A nanobody against a Sphingomonadaceae enoyl-CoA hydratase/isomerase

The nanobody covers a patch of this Sphingomonadaceae enoyl-CoA hydratase/isomerase that combines a helical stretch near the C terminus with loops from the N-terminal part of the chain. Nothing here has been measured: the structures and all effects on binding are a model's predictions.

Target sequence: MSINVTLERDHHVAKIHFSKPPHNFACPDLMRQIADALYKVDSDPALRCSVLTSQGRSFCAGADLAGDTAIAGSGGMAAISKLYNQAERMFRRRKPIIAGVQGAAIGAGLGLAMAADFRVADATTRLSANFTRLGFHPGFALTYTLPRLLGEQRASWMMLSSERVKGETALSWGLVDRMVDEGTVAEEALAMAHEIAGNAPLALLAVRRTLMDGTANAAVAAMRREHAEQTALRATADYAEGVASVFERRPAHFIGS

Starting nanobody: QVQLQESGGGLVQAGDSLRLSCAASGRTSILLAMGWFRQAPGKEREFVAGILLSVGPTHYADFVKGRFTISRDNVKNTVYLQMNSLKPEDTAVYYCAARSGVAAADDEEGYNYWGQGTQVTVSS

Modelled complex:
């Protein structure tokens, strides 16, 4: 498993590119490296805006948080906690991110995409908070970030129904900000970042600070509630059924325990 | 880090049986599922069979048609592929794969860890 996160400079824009083949599943170490890169951007007065892109067919198809096996015990919830500790560092950053979101942004991957200020999509983009299909609970501050962006009704529908949202609908809902030709999300994200970075850097910092006041604390509070609910639901028979149903490509049969 | 080591490949005649083994070592506590893929010369790699490690649900490619059975030994961290009624068309390199994320059994891109492969050759 080879994680690679690079930070390159293009004038006043930081280009942060991550890879964790094959699907860029979020894990504590990947999130730590992204957060480390964002900290470097925050410290560099020449950098005004970041672009976040990923290698491969999917932006981030979920979390690499290993289930309970008969061999392994319950280690997956500790990994979720470590992942959310690193996600907090993203929410406390000072400068804006434009995310290029090709392919899947699912579960924790949607959480990562929502931690960015703006999102660019193409025809391959699929966004989902599909936790209830698995008998699980949203995480990565989605119970805060989705309602804040979409309003309570669309966010509730998305999180309760597990509906997968594609580019055209995502654009119409404001879930993504631009829709571009397949394979060009990184180019458009870079163009948007340069548009922001052409403006006065101290004003950019001040405006973002005003707009985002209190949001980092709210995201952290949401992740604590989400983690507690995830811990409880992971122990249910329905969670085990949800995982099996996805594995076998069949409808789940949930029983309420 | 997880390492996978396949064994049990070889040369057999059509109609014979063969059992492949895949031993997982390292941080196996992160694994949710394991599976088998195969690649014949000049063809793309294709799914054969998969198993969830905790509760044991299995899934098979259509071409298997009951000829192959996947199983596990959680004490040994080992997954087996019992291959019966082998045909020349089953000749391929067989790869063991494992993953820690939730996805369909046949989603090749969902598998994070791969073995080096073991050759199975079925002569007529």

Numbering runs sequentially along each chain, without an antibody scheme. The target's helix presents V243, A244, V246, F247 and E248, followed by R249 in a loop. Other loops supply H23, F25, R57 and the segment from D64 to I71. The nanobody's CDR1 and CDR2 reach both that segment and the helix, while CDR3 touches the helix and the loops. All mutations are in the nanobody.

The first round tries S100T in CDR3, and computed binding is about unchanged. Serine hydrogen-bonds to the target's D64 and rests against A66. Threonine keeps the hydroxyl and the bond but leans on D64 instead. The starting design remains the running best.

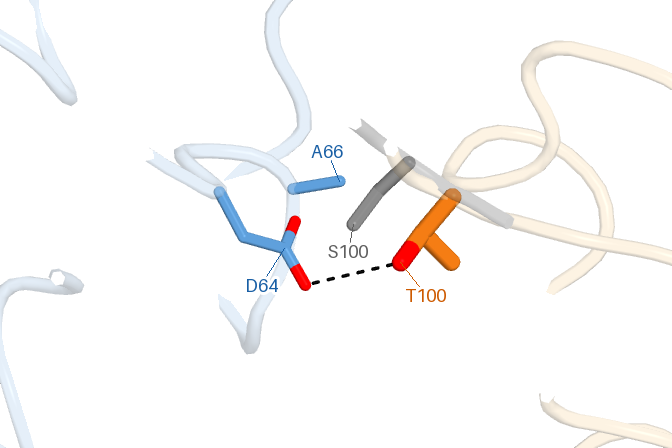
S100T beside the target's D64 and A66, with the old side chain gray, the new one orange and target residues blue. Here and below, any dashes link polar atoms that lie close in one sampled model; the text follows the consensus of the predictions, so the two can differ.

With V55T in CDR2, round two is predicted to bind more tightly. Valine has no steady contact with the target, and the similarly shaped but more polar threonine only grazes its A240. The pose shifts, and so light a contact does not explain the gain. V55T is carried forward.

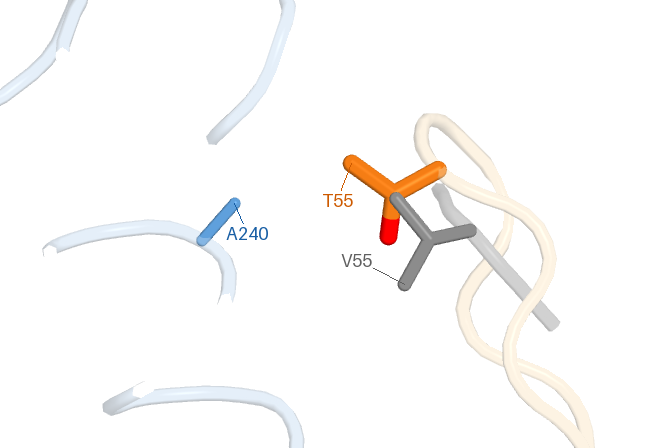
V55T near the target's A240.

Round three introduces A104E in CDR3 and is expected to be a weaker binder. Glutamate lies against the target's R249, as alanine does, but forms no salt bridge despite the opposite charge. The pose shifts, and the nanobody's E109 picks up a backbone hydrogen bond to the target's H23. These contacts give no clear reason for the loss.

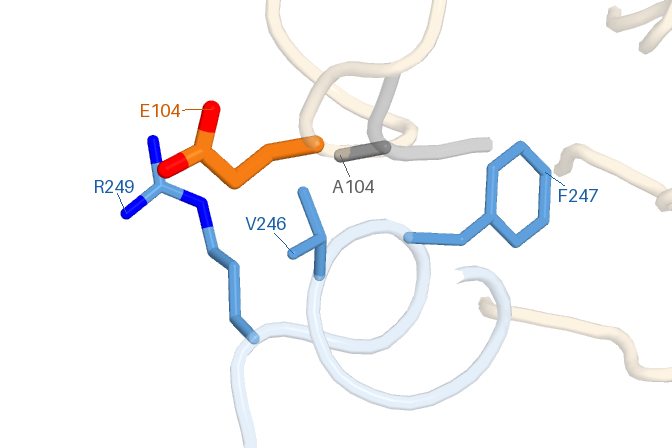
A104E with the target's V246, F247 and R249.

Round four pairs I30V in CDR1 with L52F in CDR2, and computed binding goes down sharply. In the running best, I30 touches the target's A66, and L52 sits against V243, A244 and F247 on the helix. The model cannot place the variant reliably. A rigid ring may fit poorly where leucine sits, but the shorter side chain at 30 could also contribute.

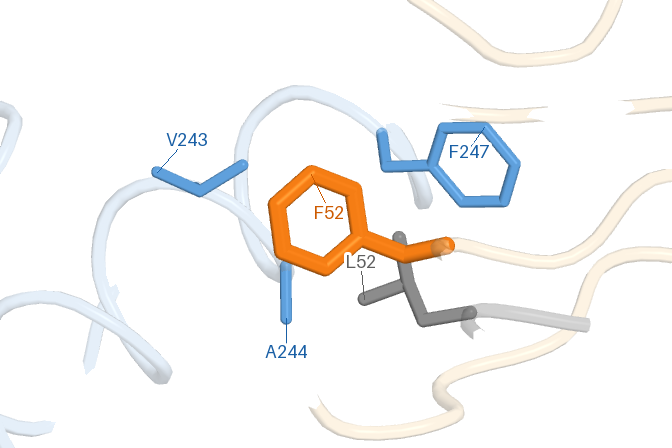
L52F against the target's V243, A244 and F247.

L52M and A104I, in round five, are predicted to be very damaging. Again no trustworthy pose emerges. Methionine is hydrophobic but lacks leucine's branch, which may matter against the helix, while isoleucine adds bulk beside the target's R249. Either could be responsible.

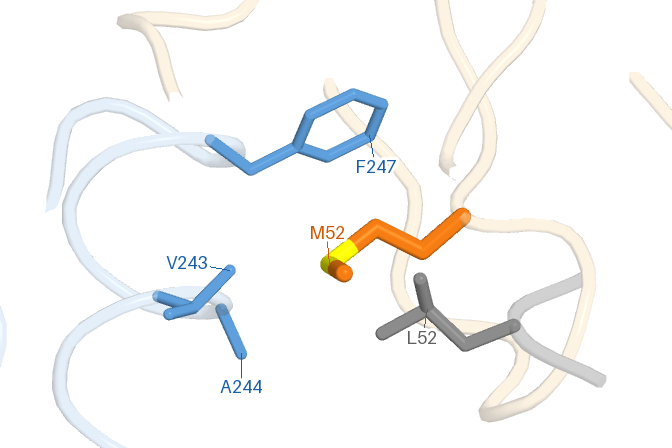
L52M with the target's V243, A244 and F247.

Round six combines A33S in CDR1 with D106Y in CDR3 and is much less likely to bind, by the model. Serine keeps alanine's contact with the target's F247, though it is a more polar partner for the ring. Tyrosine still touches R249 and hydrogen-bonds to it, but aspartate's salt bridge is gone. The nanobody's H59, R99 and A104 also lose their contacts with E248, F247 and R249, respectively. The missing charge pair is a plausible cause, although it is not tested separately.

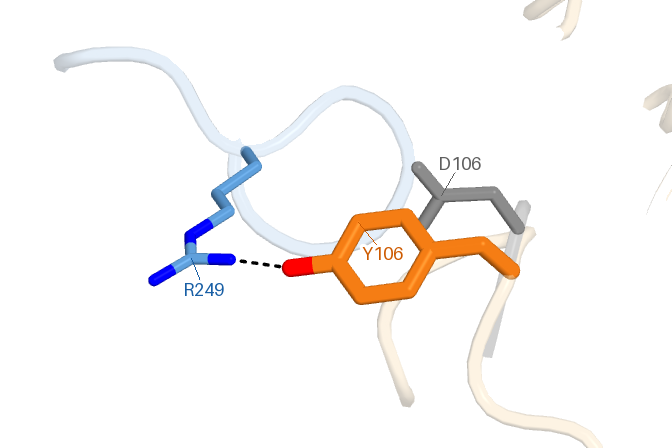
D106Y beside the target's R249.

In round seven, S29G in CDR1 accompanies L52F, and the design is predicted to bind far more weakly. S29 only brushes the target's A70, whereas L52 is well seated on the helix. The variant has no dependable pose. Since L52F has now fared this way with different partners, it is the likelier culprit.

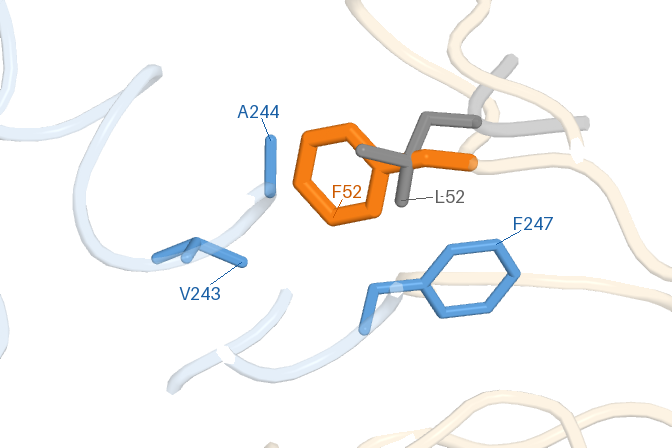
L52F alongside the target's V243, A244 and F247.

Computed binding goes down in round eight, with S100A and A103V in CDR3. Alanine at 100 cannot make serine's hydrogen bond to the target's D64, and only skims D64, A66 and G67. Valine at 103 stays in faint contact with V246 and F247 and just reaches F25. Threonine is tolerated at 100, so the missing hydroxyl may be the cost, though A103V could share the blame.

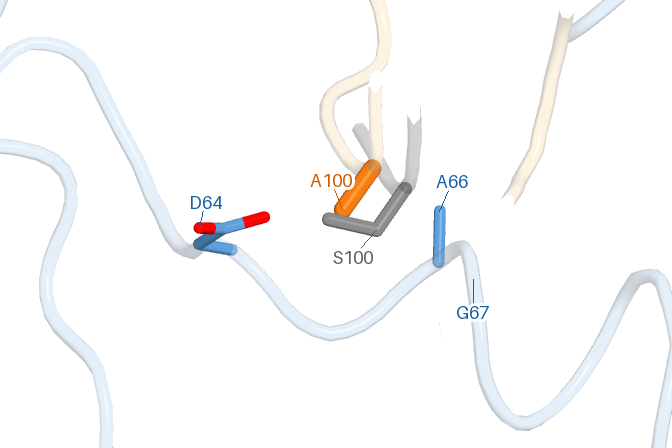
S100A near the target's D64, A66 and G67.

Round nine makes R99I and A104Y in CDR3, giving what is expected to be a weaker binder. Isoleucine preserves arginine's contact with the target's F247, and tyrosine extends from R249 to V246. However, the pose shifts and the nanobody's V102 comes off V243. The large ring may displace the loop, or arginine may offer something isoleucine cannot.

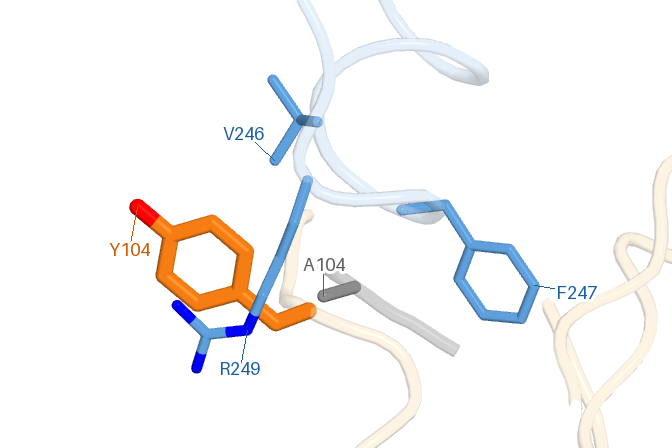
A104Y with the target's V246, F247 and R249.

L52T and A103K make round ten far less likely to bind, by the model. No convincing complex is found. Threonine offers less hydrophobic surface than leucine to the target's V243, A244 and F247, and lysine brings a long, charged side chain to where alanine lightly meets V246 and F247. Both could disturb this nonpolar patch.

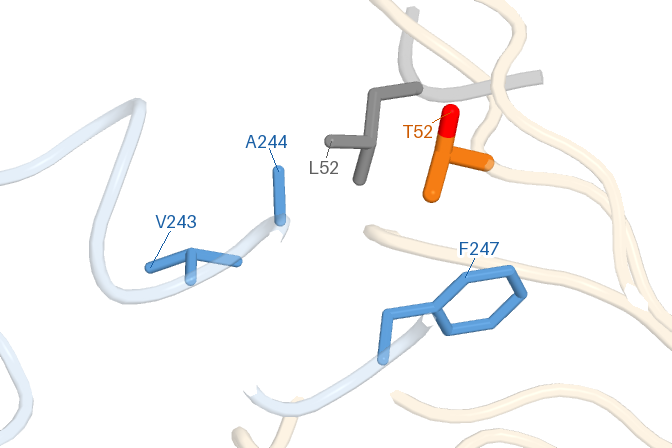
L52T beside the target's V243, A244 and F247.

For round eleven, A104P and G110Y in CDR3 are predicted to be advantageous. Proline keeps the contact with the target's R249, and its compact ring may steady the loop. Glycine at 110 has no lasting contact, whereas tyrosine lies against the target's H23 and F25, both good partners for an aromatic ring. The nanobody's I30 also gains a backbone-to-backbone hydrogen bond with G67. The credit cannot be divided, and both mutations join the running best.

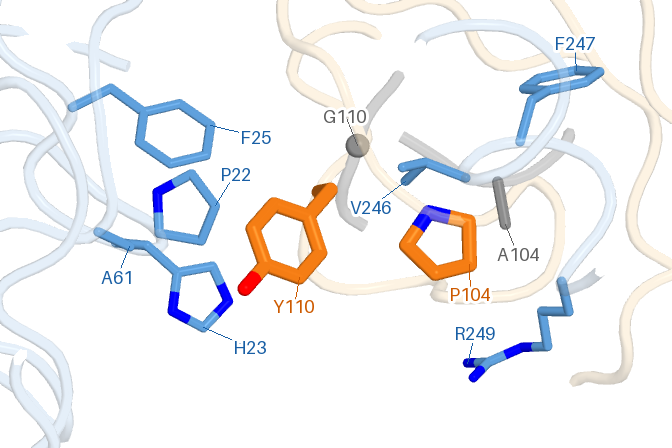
A104P and G110Y with the target's P22, H23, F25, V246, F247 and R249 among the residues drawn.

Round twelve brings L52R together with Y111R in CDR3, and computed binding goes down steeply. The model finds no pose it can trust. L52 and, marginally, Y111 both touch the target's F247, so the pair would put positive charges by the hydrophobic face of the helix, probably a poor match.

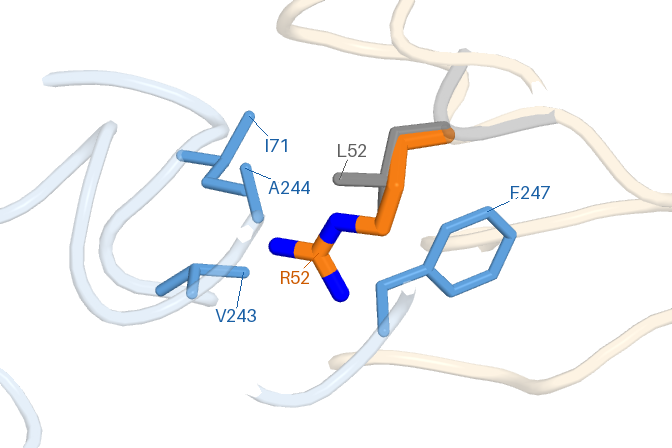
L52R, laid onto the earlier design's pose, with the target's I71, V243, A244 and F247.

With P57Q in CDR2 and Y111G, round thirteen is predicted to bind more weakly. Proline's contact with the target's A244 disappears, as does tyrosine's light touch on F247, and the nanobody takes a different pose. Neither replacement makes a steady contact. The original rings may also help shape their loops.

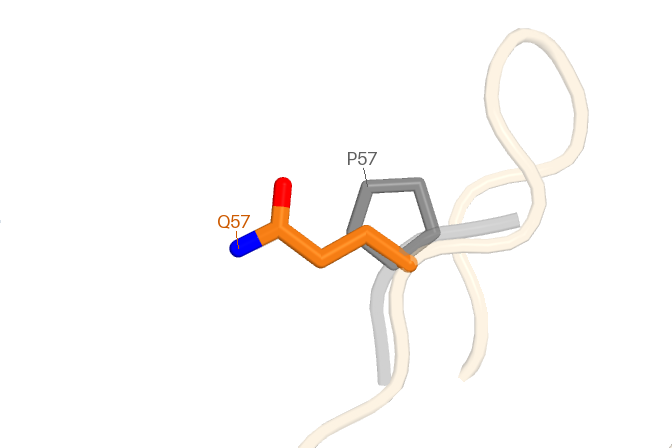
P57Q, with the old nanobody laid onto the new pose and no target residue close enough to draw.

Round fourteen joins S100T with G101V in CDR3 and is expected to be a stronger binder. Threonine retains the hydrogen bond to the target's D64. Where glycine scarcely reaches D64, valine sits against both D64 and F25, giving the aromatic ring a hydrophobic neighbor. S100T alone made little difference in an earlier background, so valine probably supplies the gain. Both are kept.

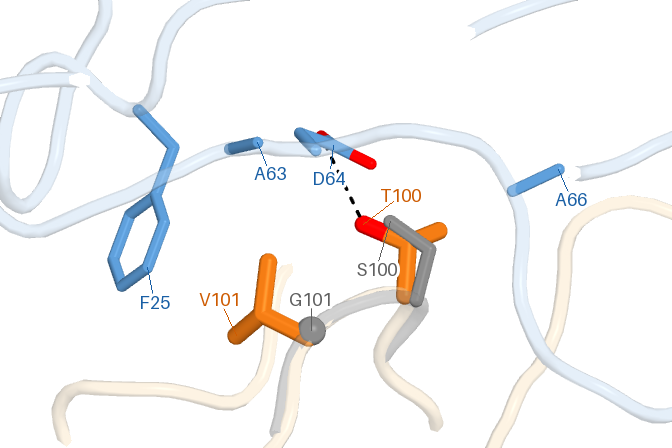
S100T and G101V with the target's F25, A63, D64 and A66.

V102I and E109D in CDR3 are predicted to be tolerated in round fifteen, with no clear gain. Isoleucine meets the target's V243 and V246 just as valine does. The shorter aspartate gives up glutamate's hydrogen bond to H23 and salt bridge with R57, and merely grazes P22 and H23. Either those bonds add little or isoleucine compensates. The running best stands.

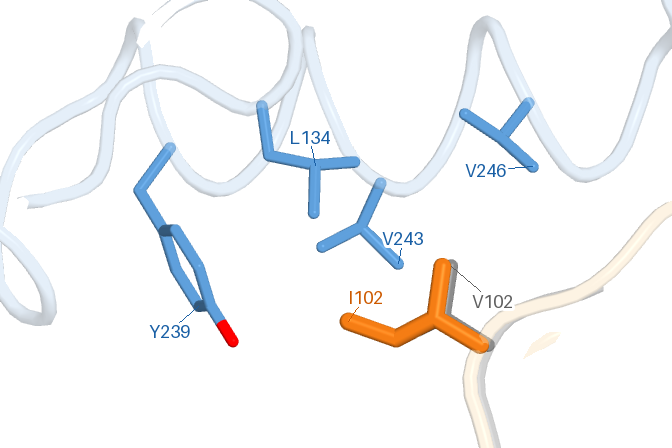
V102I among the target's L134, Y239, V243 and V246.

Round sixteen tests L31P in CDR1 with S54M in CDR2, and computed binding stays about level. Proline loses leucine's slight contact with the target's T69. Methionine trades serine's contacts with T69 and I71 for a glancing one with A72, and the nanobody's I30 leaves A66. This edge of the interface appears forgiving, but neither mutation is kept.

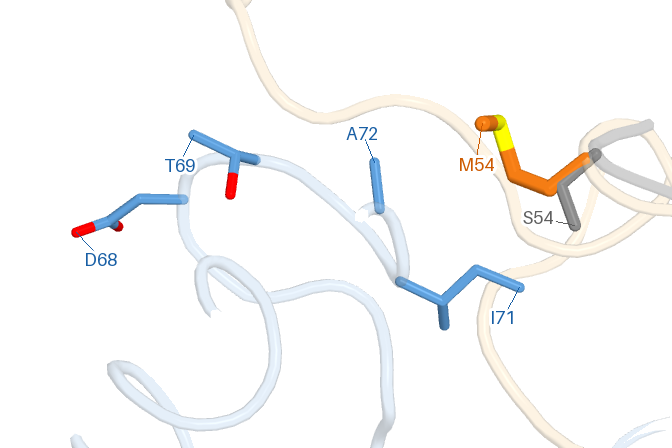
S54M near the target's D68, T69, I71 and A72.

The best design overall comes from round fourteen and carries V55T, S100T, G101V, A104P and G110Y. Its interface is modelled with confidence, and it is predicted to bind much more tightly than the starting nanobody.

Final nanobody: QVQLQESGGGLVQAGDSLRLSCAASGRTSILLAMGWFRQAPGKEREFVAGILLSTGPTHYADFVKGRFTISRDNVKNTVYLQMNSLKPEDTAVYYCAARTVVAPADDEEYYNYWGQGTQVTVSS

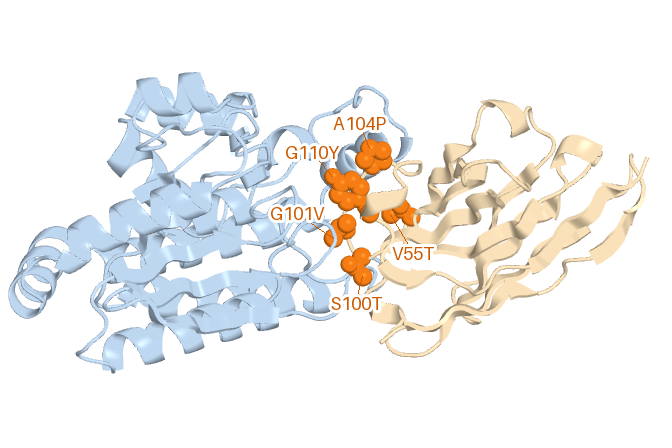
The final complex, with the target pale blue, the nanobody pale orange and the side chains that differ from the start as orange spheres.

The predictions favor a binder that covers the hydrophobic face of the target's helix with modest nonpolar side chains: leucine at 52, alanine at 33, proline at 57 and valine or isoleucine at 102. The nanobody's A105 adds a backbone hydrogen bond to the target's F247, and R99 lies against the same residue. Around this core, the favored choices are a small hydroxyl side chain at 100 for the target's D64, and aspartate at 106 with a compact proline at 104 for R249. Valine at 101 and tyrosine at 110 extend the interface over the target's F25 and H23, and threonine is preferred to valine at 55 for reasons that remain unclear.

Above all, the predictions argue against replacing L52: every variant that does so loses a reliable pose, although each carries a second mutation. They also discourage glutamate or bulky side chains at 104, and giving up the hydroxyl at 100 or the charge at 106. Positions 31, 54 and 109 appear to allow more freedom.